Engineer: The target is a winged helix-turn-helix transcriptional regulator from Bacteria candidate phyla, possibly just one domain of it.

Target sequence: MMRASKNLANIKREITDSEAVKACARRHGTIGDPTAMKICYLFRHYPELSVGQIAELVSISISAASRQLKKLKKADILSSSKDAQTVYYTMQSNEFTKSLLNELGVSK

Starting antibody Fv: VH: QVQLVQSGAEVKKPGASVKVSCKASGYNSHIKGLSWVRQAPGQGLEWMGWINEIMDETNYAQKLQGRVTMTTDTSTSTAYMELRSLRSDDTAVYYCARVRTFPSRYFHLWGRGTLVTVSS VL: DIQMTQSPSSVSASVGDRVTITCRASQGIDDDLAWYQQKPGKAPKLLIYAASNLHSGVPSRFSGSGSGTDFTLTISSLQPEDFATYYCQQSYDDTSTFGGGTKVEIK

Folding the sequences together gives this model.
């Protein structure tokens, strides 16, 4: 053959600069935290929640909840909006979050 | 600021169906939990049902079971309510409303309403 | 099936009056009750959730109380913009039953 195996130099460059690789790693790293998984589980029952409500439901401080929520938002798992002085979070609708909710549902 | 934009008024004959849409617009808008409420002329509010878009679950008022279908399209942030086998007493303004469920269920954001008139 | 009985059906009042509206559930609903205001030709607007929590942006002259079966909405000093119809709504079970409404009118 000499279609050199997809041009190895180009493949090495793709891995180094890939936003897809970085995003995937961030998402999986974020959900590997049990607290982050508890937060994601809440959205099976609650379409949207404030930072204070999440902190209450997960039994963590508001500052700990805020840090986890910012990570989840940066990983494109949650999105946020502001209603007056309150920030609310909801689950994004993408293939990753659909797969995550499905996994959380099998253990009933 | 999030808004719920509903489809326009409709005139239908008895036996027909109507499909009302409700689109969430604005920065980071969504329709993850949505309820439909109707109001006949001069009457009170009547809850029709709600949909949990995250879990793809619906819950309908018993008197409408079998005649109503509530759906969502996540890609357009749009919810739909279809009412079949229309009768004259289905003449009402149909509202969509976003639902919060903690600490209890309540409707914090409402659409402006869609008048559906059923007449022969 | 949870029935919500609202009273009175209408109230005639003057600006500055204290107005009290009641809502009774056919069974215990804990504090799973919300209050809404509706003006003619407009959508309802949330006032109170979970019996007593004032929604963001609602004037402090509005207050809610009660638990179990008996609930009250109070307007401490009626303002011109408060002439409207008020509805309670239970959310204890899988439904969301509304009361019949109370119209607050100018005396």
């Amino acid at each position: 053959m000499m279609r050199a195996s997809k041009n190895l130099a180009n493949i090495k460059r793709e891995i180094t600069d890939s936003e897809a690789v970085k995003a995937c790693a961030r998402r999986h790293g974020t959900i590997g935290d049990p607290t982050a998984m508890k937060i994601c589980y809440l959205f099976r029952h609650y379409p949207e929640l404030s930072v204070g409500q999440i902190a209450e439901l997960v039994s963590i401080s508001i500052s700990a909840a805020s840090r986890q929520l910012k990570k989840l938002k940066k990983a494109d798992i949650l999105s946020s909006s502001k209603d007056a002085q309150t920030v609310y979070y909801t689950m994004q609708s993408n293939e990753f979050t659909k797969s995550l909710l499905n996994e959380l549902g099998v253990s009933k | 600021q999030v808004q719920l934009v509903q489809s326009g008024a409709e005139v239908k004959k008895p036996g027909a169906s109507v499909k009302v849409s409700c689109k969430a617009s604005g920065y980071n808008s969504h329709i993850k939990g949505l309820s439909w409420v109707r109001q006949a002329p001069g009457q009170g509010l009547e809850w029709m049902g709600w949909i949990n878009e995250i879990m793809d679950e619906t819950n309908y008022a018993q008197k409408l079971q079998g005649r109503v279908t509530m759906t969502t399209d996540t890609s357009t942030s749009t919810a739909y309510m279809e009412l079949r086998s229309l009768r004259s007493d289905d003449t009402a303004v149909y509202y969509c409303a976003r639902v919060r469920t903690f600490p209890s269920r309540y409707f914090h954001l409402w659409g402006r309403g869609t008048l559906v008139t059923v007449s022969s | 099936d949870i029935q919500m009985t609202q009273s009175p059906s209408s109230v005639s009042a003057s600006v500055g009056d204290r107005v009290t509206i009641t809502c009774r559930a056919s069974q215990g609903i804990d504090d799973d009750l919300a209050w809404y205001q509706q003006k003619p030709g407009k959508a309802p607007k949330l006032l109170i959730y979970a019996a007593s929590n004032l929604h963001s942006g609602v004037p402090s002259r509005f207050s809610g109380s009660g638990s179990g079966t008996d609930f009250t909405l109070t307007i401490s000093s009626l303002q011109p913009e408060d002439f409207a119809t008020y509805y309670c709504q239970q959310s204890y079970d899988d439904t969301s039953t509304f009361g019949g409404g109370t119209k607050v009118e100018i005396k």

Analyst: All structures and binding effects here are predictions from modelled interfaces, not measurements.

Engineer: The first variant is VH N52Y in CDR-H2, numbering sequentially along each chain. The asparagine only grazes target R44. What is the expected effect?

Analyst: It is expected to enhance binding and becomes the template. The tyrosine hydrogen-bonds to the backbone of target F43 and Y46 and packs against F43 and P47, probably filling space that asparagine cannot. Its neighbours rearrange: VH E53 gains target S93 and K98, VH I54 trades F43 for M91, and VH K32 loses P47 and M91.

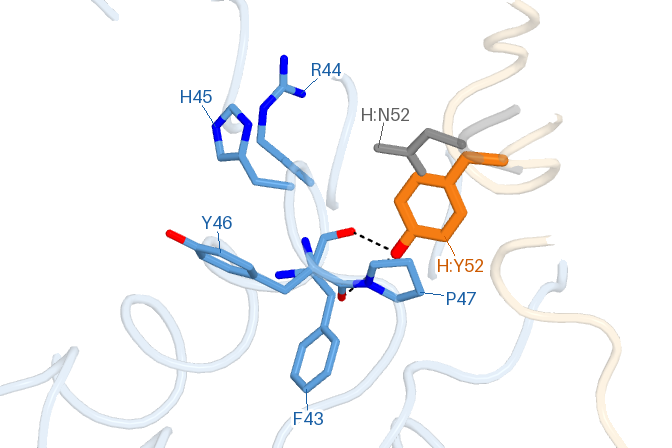
VH N52Y beside target F43 to P47, with the old side chain gray, the new one orange and target residues blue. Here and below, any dashes link polar atoms that lie close in one sampled model; only those that persist from model to model count as bonds in the text.

Engineer: VL S56, in CDR-L2, brushes target D83 and A84. How does S56Y change binding?

Analyst: It leaves predicted binding about as is, so the template stays. The ring rests on target A84 and Q85, while VH N28 loses its packing on S80. The added contact may be too peripheral to matter.

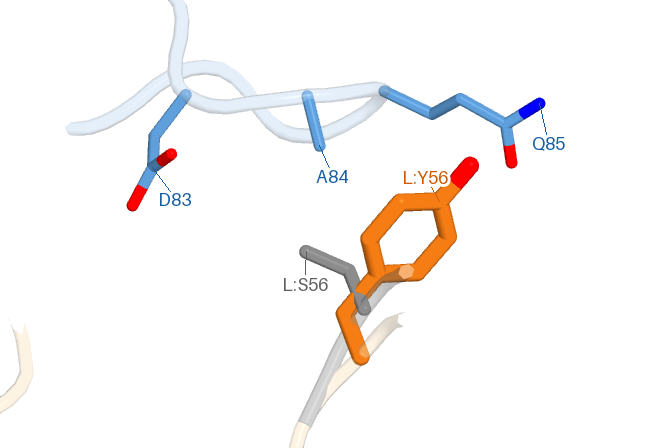
VL S56Y with target D83, A84 and Q85.

Engineer: VH G33, in CDR-H1, hardly reaches target P47. Does G33M improve binding, or is it a liability?

Analyst: It improves predicted binding and is carried forward. Methionine packs against P47, likely giving the proline ring a nonpolar partner where glycine has no side chain. The gain comes despite VH R100 losing its hydrogen bond to target Y88, and VH N28 its packing on S80.

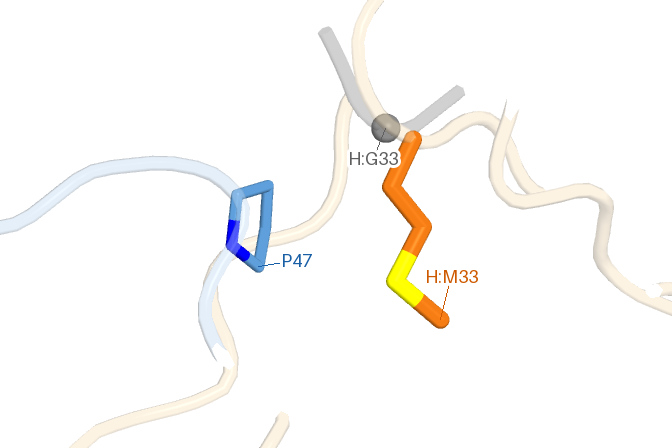
VH G33M with target P47.

Engineer: VH N28, also in CDR-H1, now just skims target S79 and S80. True or false: N28H strengthens binding.

Analyst: False; modelled binding is essentially unchanged, and we keep asparagine. Histidine only skims S80, which suggests this position contributes little. VH Y52 loses its packing on target F43 without evident cost.

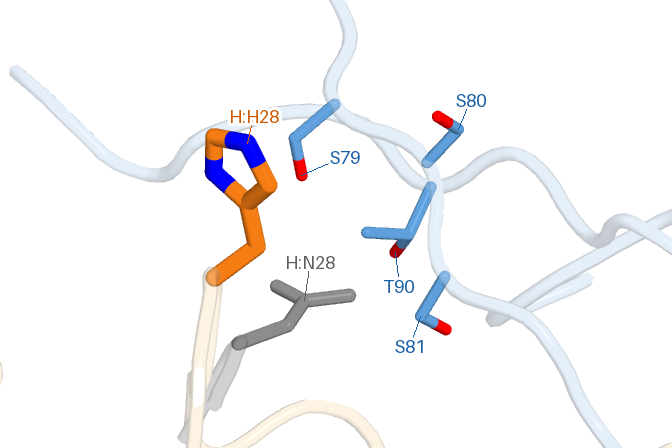
VH N28H with target S79, S80, S81 and T90.

Engineer: VH M33 packs against target P47. What should we expect from M33N?

Analyst: It is expected to diminish binding, so methionine stays. Asparagine still packs on P47, but a short polar amide probably suits that ring less well. VH K32 regains the backbone of target M91, yet its salt bridge to E48 disappears, as does the hydrogen bond from VH H108 to E48.

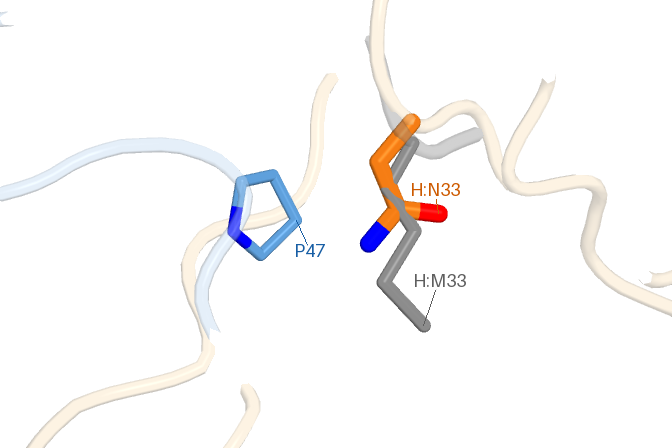
VH M33N with target P47.

Engineer: VH E53, in CDR-H2, hydrogen-bonds to target S93 and forms a salt bridge with K98. What does E53L do?

Analyst: It severely erodes predicted binding and is dropped. No reliable pose emerges, so there are no new contacts to interpret. Leucine can make neither polar interaction, which plausibly removes an anchor.

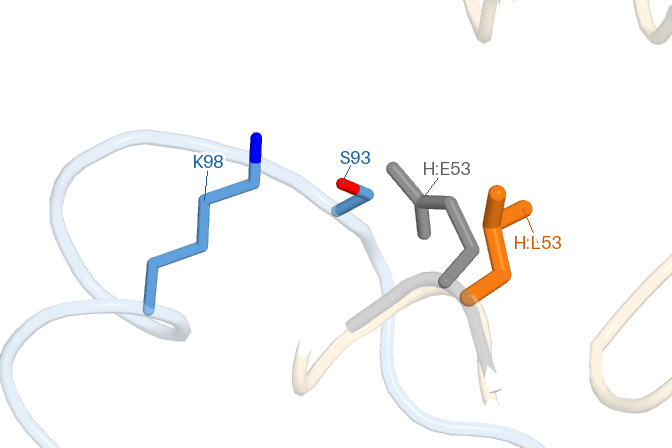
VH E53L with target S93 and K98.

Engineer: VH T101, in CDR-H3, hydrogen-bonds to the backbone of target H45 and packs on P47. Is T101W an improvement or a liability?

Analyst: It's a predicted liability, so we retain threonine. Tryptophan packs on target Y46 and P47, and the VH F102 backbone gains a hydrogen bond to Q53. The bond to H45 is gone, however, and extra bulk apparently cannot replace it.

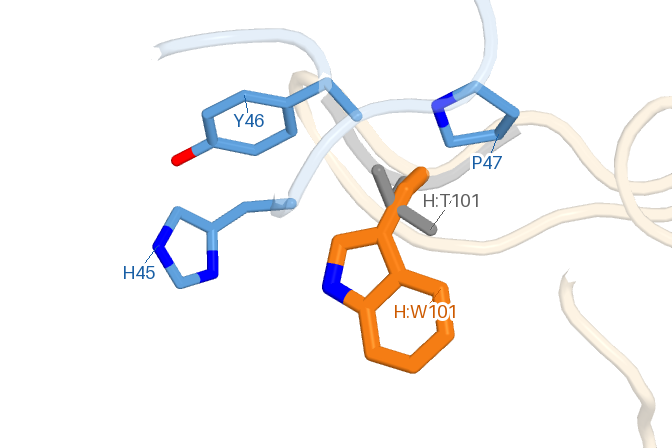
VH T101W with target H45, Y46 and P47.

Engineer: VH H108, in CDR-H3, hydrogen-bonds to target E48. True or false: H108Y strengthens binding.

Analyst: True, predicted binding improves, and this variant becomes the template. Tyrosine keeps the hydrogen bond and also packs against E48, as VH K32 now does. The larger ring probably encloses the glutamate better while still offering its carboxylate a donor.

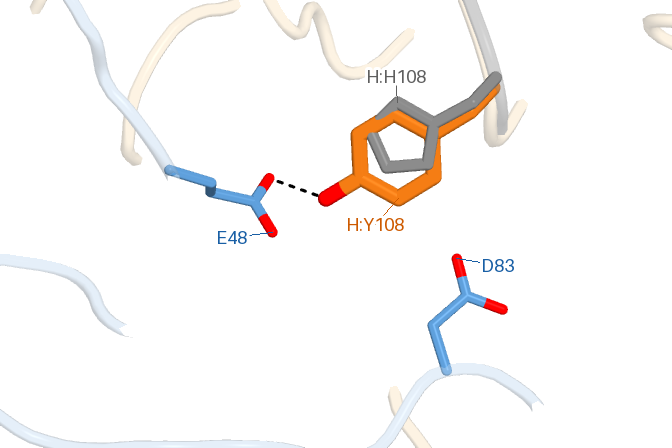
VH H108Y with target E48 and D83.

Engineer: VH I54, in CDR-H2, lies against target M91, S93 and L101. What is the expected effect of I54V?

Analyst: It is expected to have little effect, and isoleucine remains. Valine reaches the same residues, so the extra carbon seems dispensable. New contacts from VH K32, E53 and D56 to target S81, S93 and K98, respectively, bring no net gain.

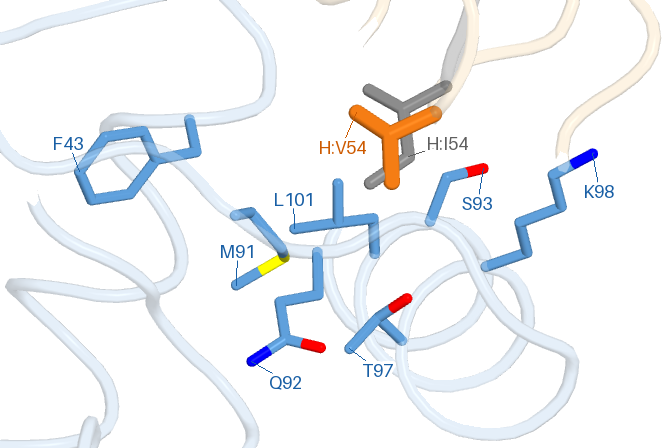
VH I54V with target F43, M91, Q92, S93, T97, K98 and L101.

Engineer: VH P103, in CDR-H3, makes only glancing contact with target Q53. How does P103S change binding?

Analyst: It erodes predicted binding, so proline stays. Serine has no lasting contact with the target. So slight a loss of contact hardly explains the result; proline may instead stiffen the loop that presents neighbouring VH F102.

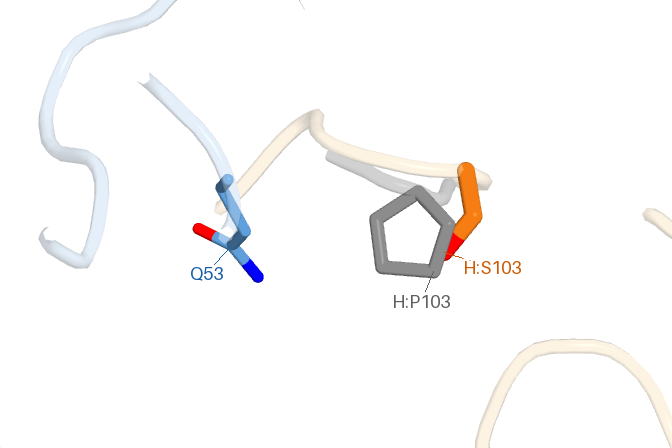
VH P103S with target Q53.

Engineer: VH K32, in CDR-H1, packs on target E48 and T90 and forms a salt bridge with E48. Does K32A help or hurt?

Analyst: Neither; it's predicted to be about neutral, and the template keeps lysine. Alanine merely brushes target P47, but VH R98 picks up a salt bridge to E48, which may compensate.

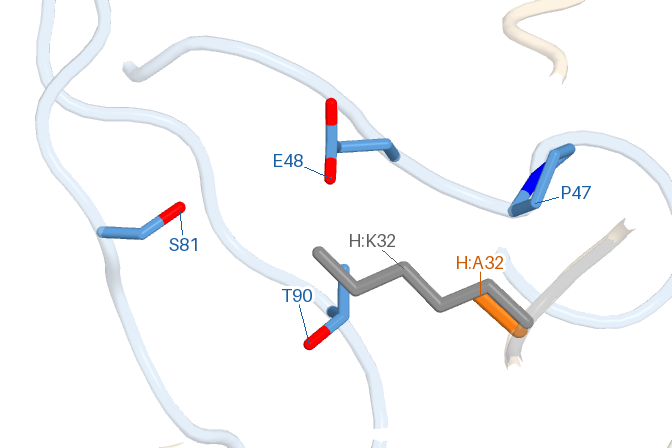
VH K32A with target P47, E48, S81 and T90.

Engineer: VH Y108 both hydrogen-bonds to target E48 and packs against it. True or false: Y108S strengthens binding.

Analyst: False; predicted binding gets much weaker, and tyrosine is retained. Serine holds no stable target contact, VH K32 lets go of E48, and VH I54 leaves S93. New salt bridges, from VH R98 to target E48 and D83 and from VH D56 to K98, do not rescue it. Serine's hydroxyl presumably lacks the reach that the ring provides.

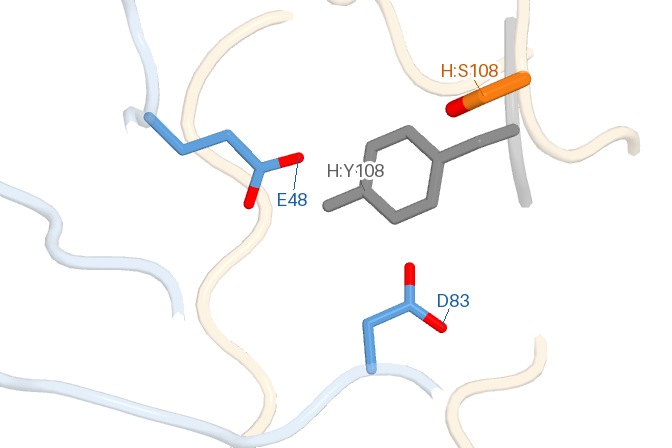
VH Y108S with target E48 and D83.

Engineer: VH T101 still bonds to the target's H45 backbone and packs on P47. What is expected of T101W now that the template carries VH Y108?

Analyst: It is again expected to diminish binding and is set aside. This time tryptophan packs only on target Y46. Both tryptophan variants lose the H45 bond, supporting the idea that a small hydrogen-bonding side chain fits here.

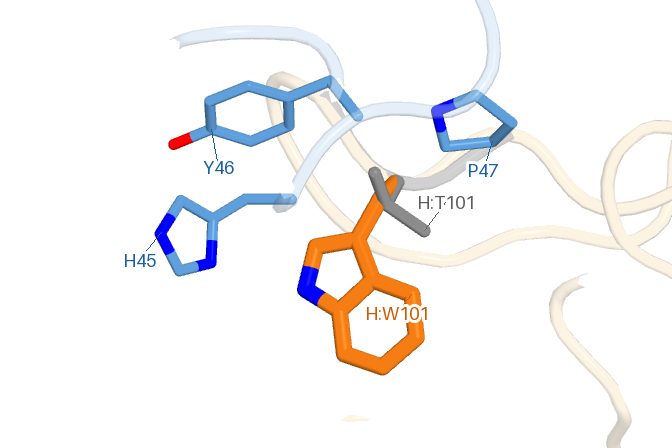
VH T101W with target H45, Y46 and P47.

Engineer: VH N28 sits in faint contact with target S80. What does N28Q do?

Analyst: It leaves modelled binding much as it is, so the template stands. Glutamine touches S80 just as faintly. As with histidine, the side chain seems too far out to matter.

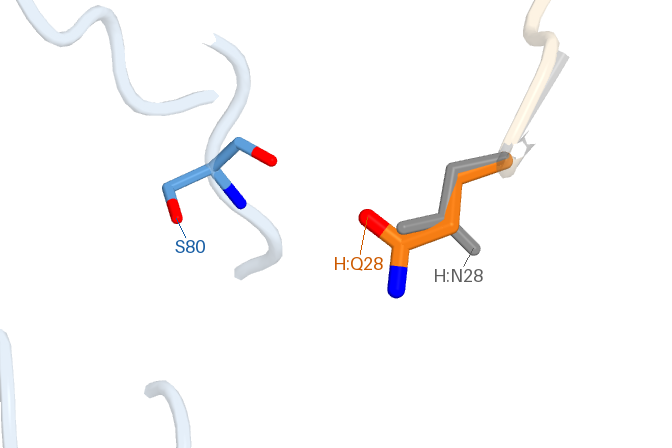
VH N28Q with target S80.

Engineer: VH Y52 hydrogen-bonds to the backbone of target F43 and packs on P47. Is Y52M a gain or a liability?

Analyst: It's a liability in the predictions, so tyrosine stays. Methionine packs on target H45 and P47 but loses the backbone bond. Since asparagine also fares worse, the position seems to need both bulk and a donor with long reach.

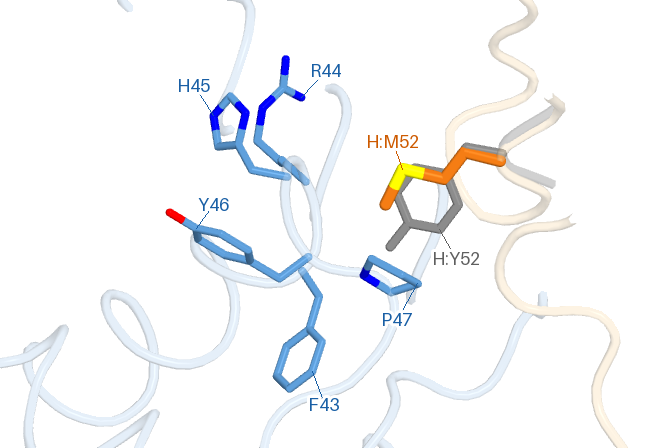
VH Y52M with target F43, R44, H45, Y46 and P47.

Engineer: VH V99, in CDR-H3, lightly touches target P47 and E48. True or false: V99R strengthens binding.

Analyst: False; computed binding gets weaker, and we keep valine. Arginine only grazes P47 and forms no salt bridge with E48. The contacts don't explain the loss, though a long charged side chain might disturb the loop.

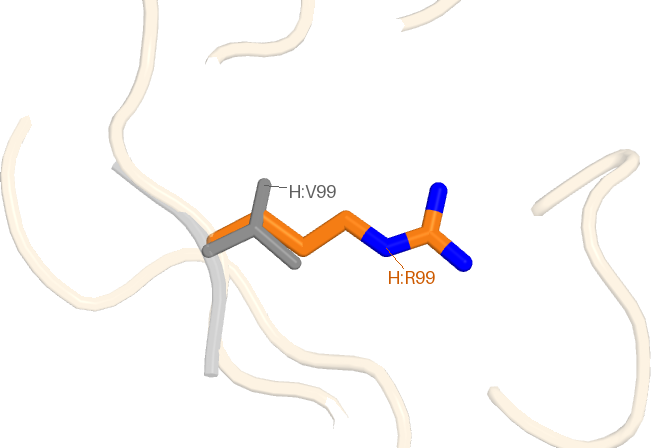
Close-up of VH V99R, with no target residue near enough to be drawn.

Engineer: VH R98, in CDR-H3, has only marginal contact with target E48 in this template. What is the expected effect of R98H?

Analyst: It is expected to have essentially no effect, and arginine stays. Histidine makes no persistent target contact, while VH D56 gains a salt bridge to target K98. With VH K32, R100 and Y108 already engaging E48 in the template, this arginine may be redundant.

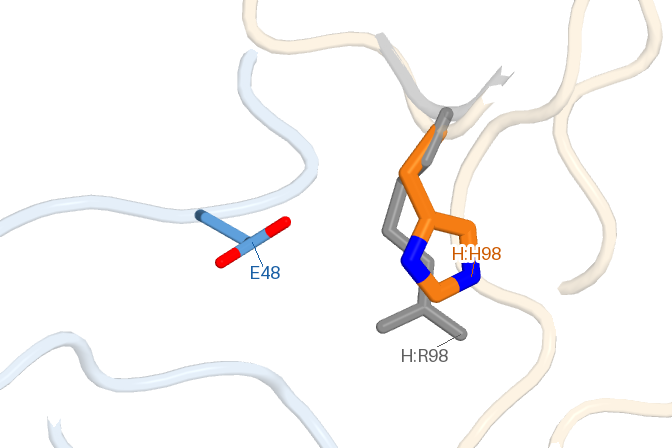
VH R98H with target E48.

Engineer: Which design comes out best overall?

Analyst: The template with VH G33M, N52Y and H108Y. It is predicted to bind far better than the start, and its interface is modelled with confidence.

Its sequences: VH: QVQLVQSGAEVKKPGASVKVSCKASGYNSHIKMLSWVRQAPGQGLEWMGWIYEIMDETNYAQKLQGRVTMTTDTSTSTAYMELRSLRSDDTAVYYCARVRTFPSRYFYLWGRGTLVTVSS VL: DIQMTQSPSSVSASVGDRVTITCRASQGIDDDLAWYQQKPGKAPKLLIYAASNLHSGVPSRFSGSGSGTDFTLTISSLQPEDFATYYCQQSYDDTSTFGGGTKVEIK

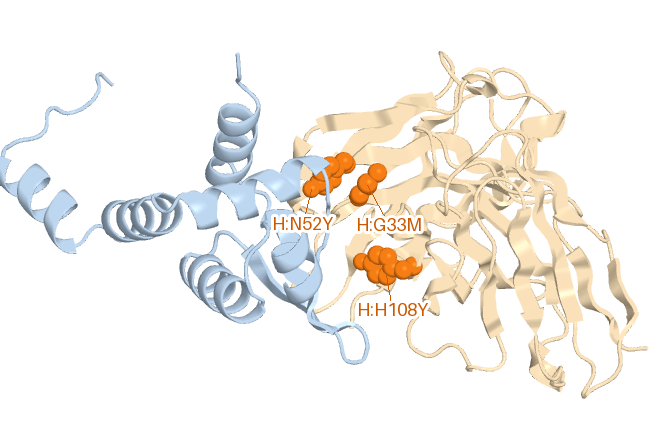
The final complex, with the target pale blue, the binder pale orange and side chains that differ from the start as orange spheres.

Engineer: What does this target want from a binder?

Analyst: The predictions favor a VH grip around the target's F43 to E48 stretch. Target P47 suits nonpolar packing from VH M33 and Y52, while the nearby backbone takes hydrogen bonds from Y52 and the small VH T101. Target E48 does best with an aromatic donor at VH 108. On the flank, the predictions favor glutamate at VH 53 facing target S93, and either isoleucine or valine at VH 54 against M91 and L101.

Other contacts go untested by substitution: VH R100 forms salt bridges with target E48 and D83, VH F102 packs on Y46, L49, Q53 and L57, and VH M55 on R44 and L101.

VH 28, 32 and 98 and VL 56 tolerate the single substitutions tried. The predictions argue most strongly against leucine at VH 53 and serine at VH 108. They also disfavor asparagine at VH 33, trading backbone hydrogen bonds for packing alone at VH 52 or 101, and replacing VH V99 with arginine or VH P103 with serine, little as those two touch the target.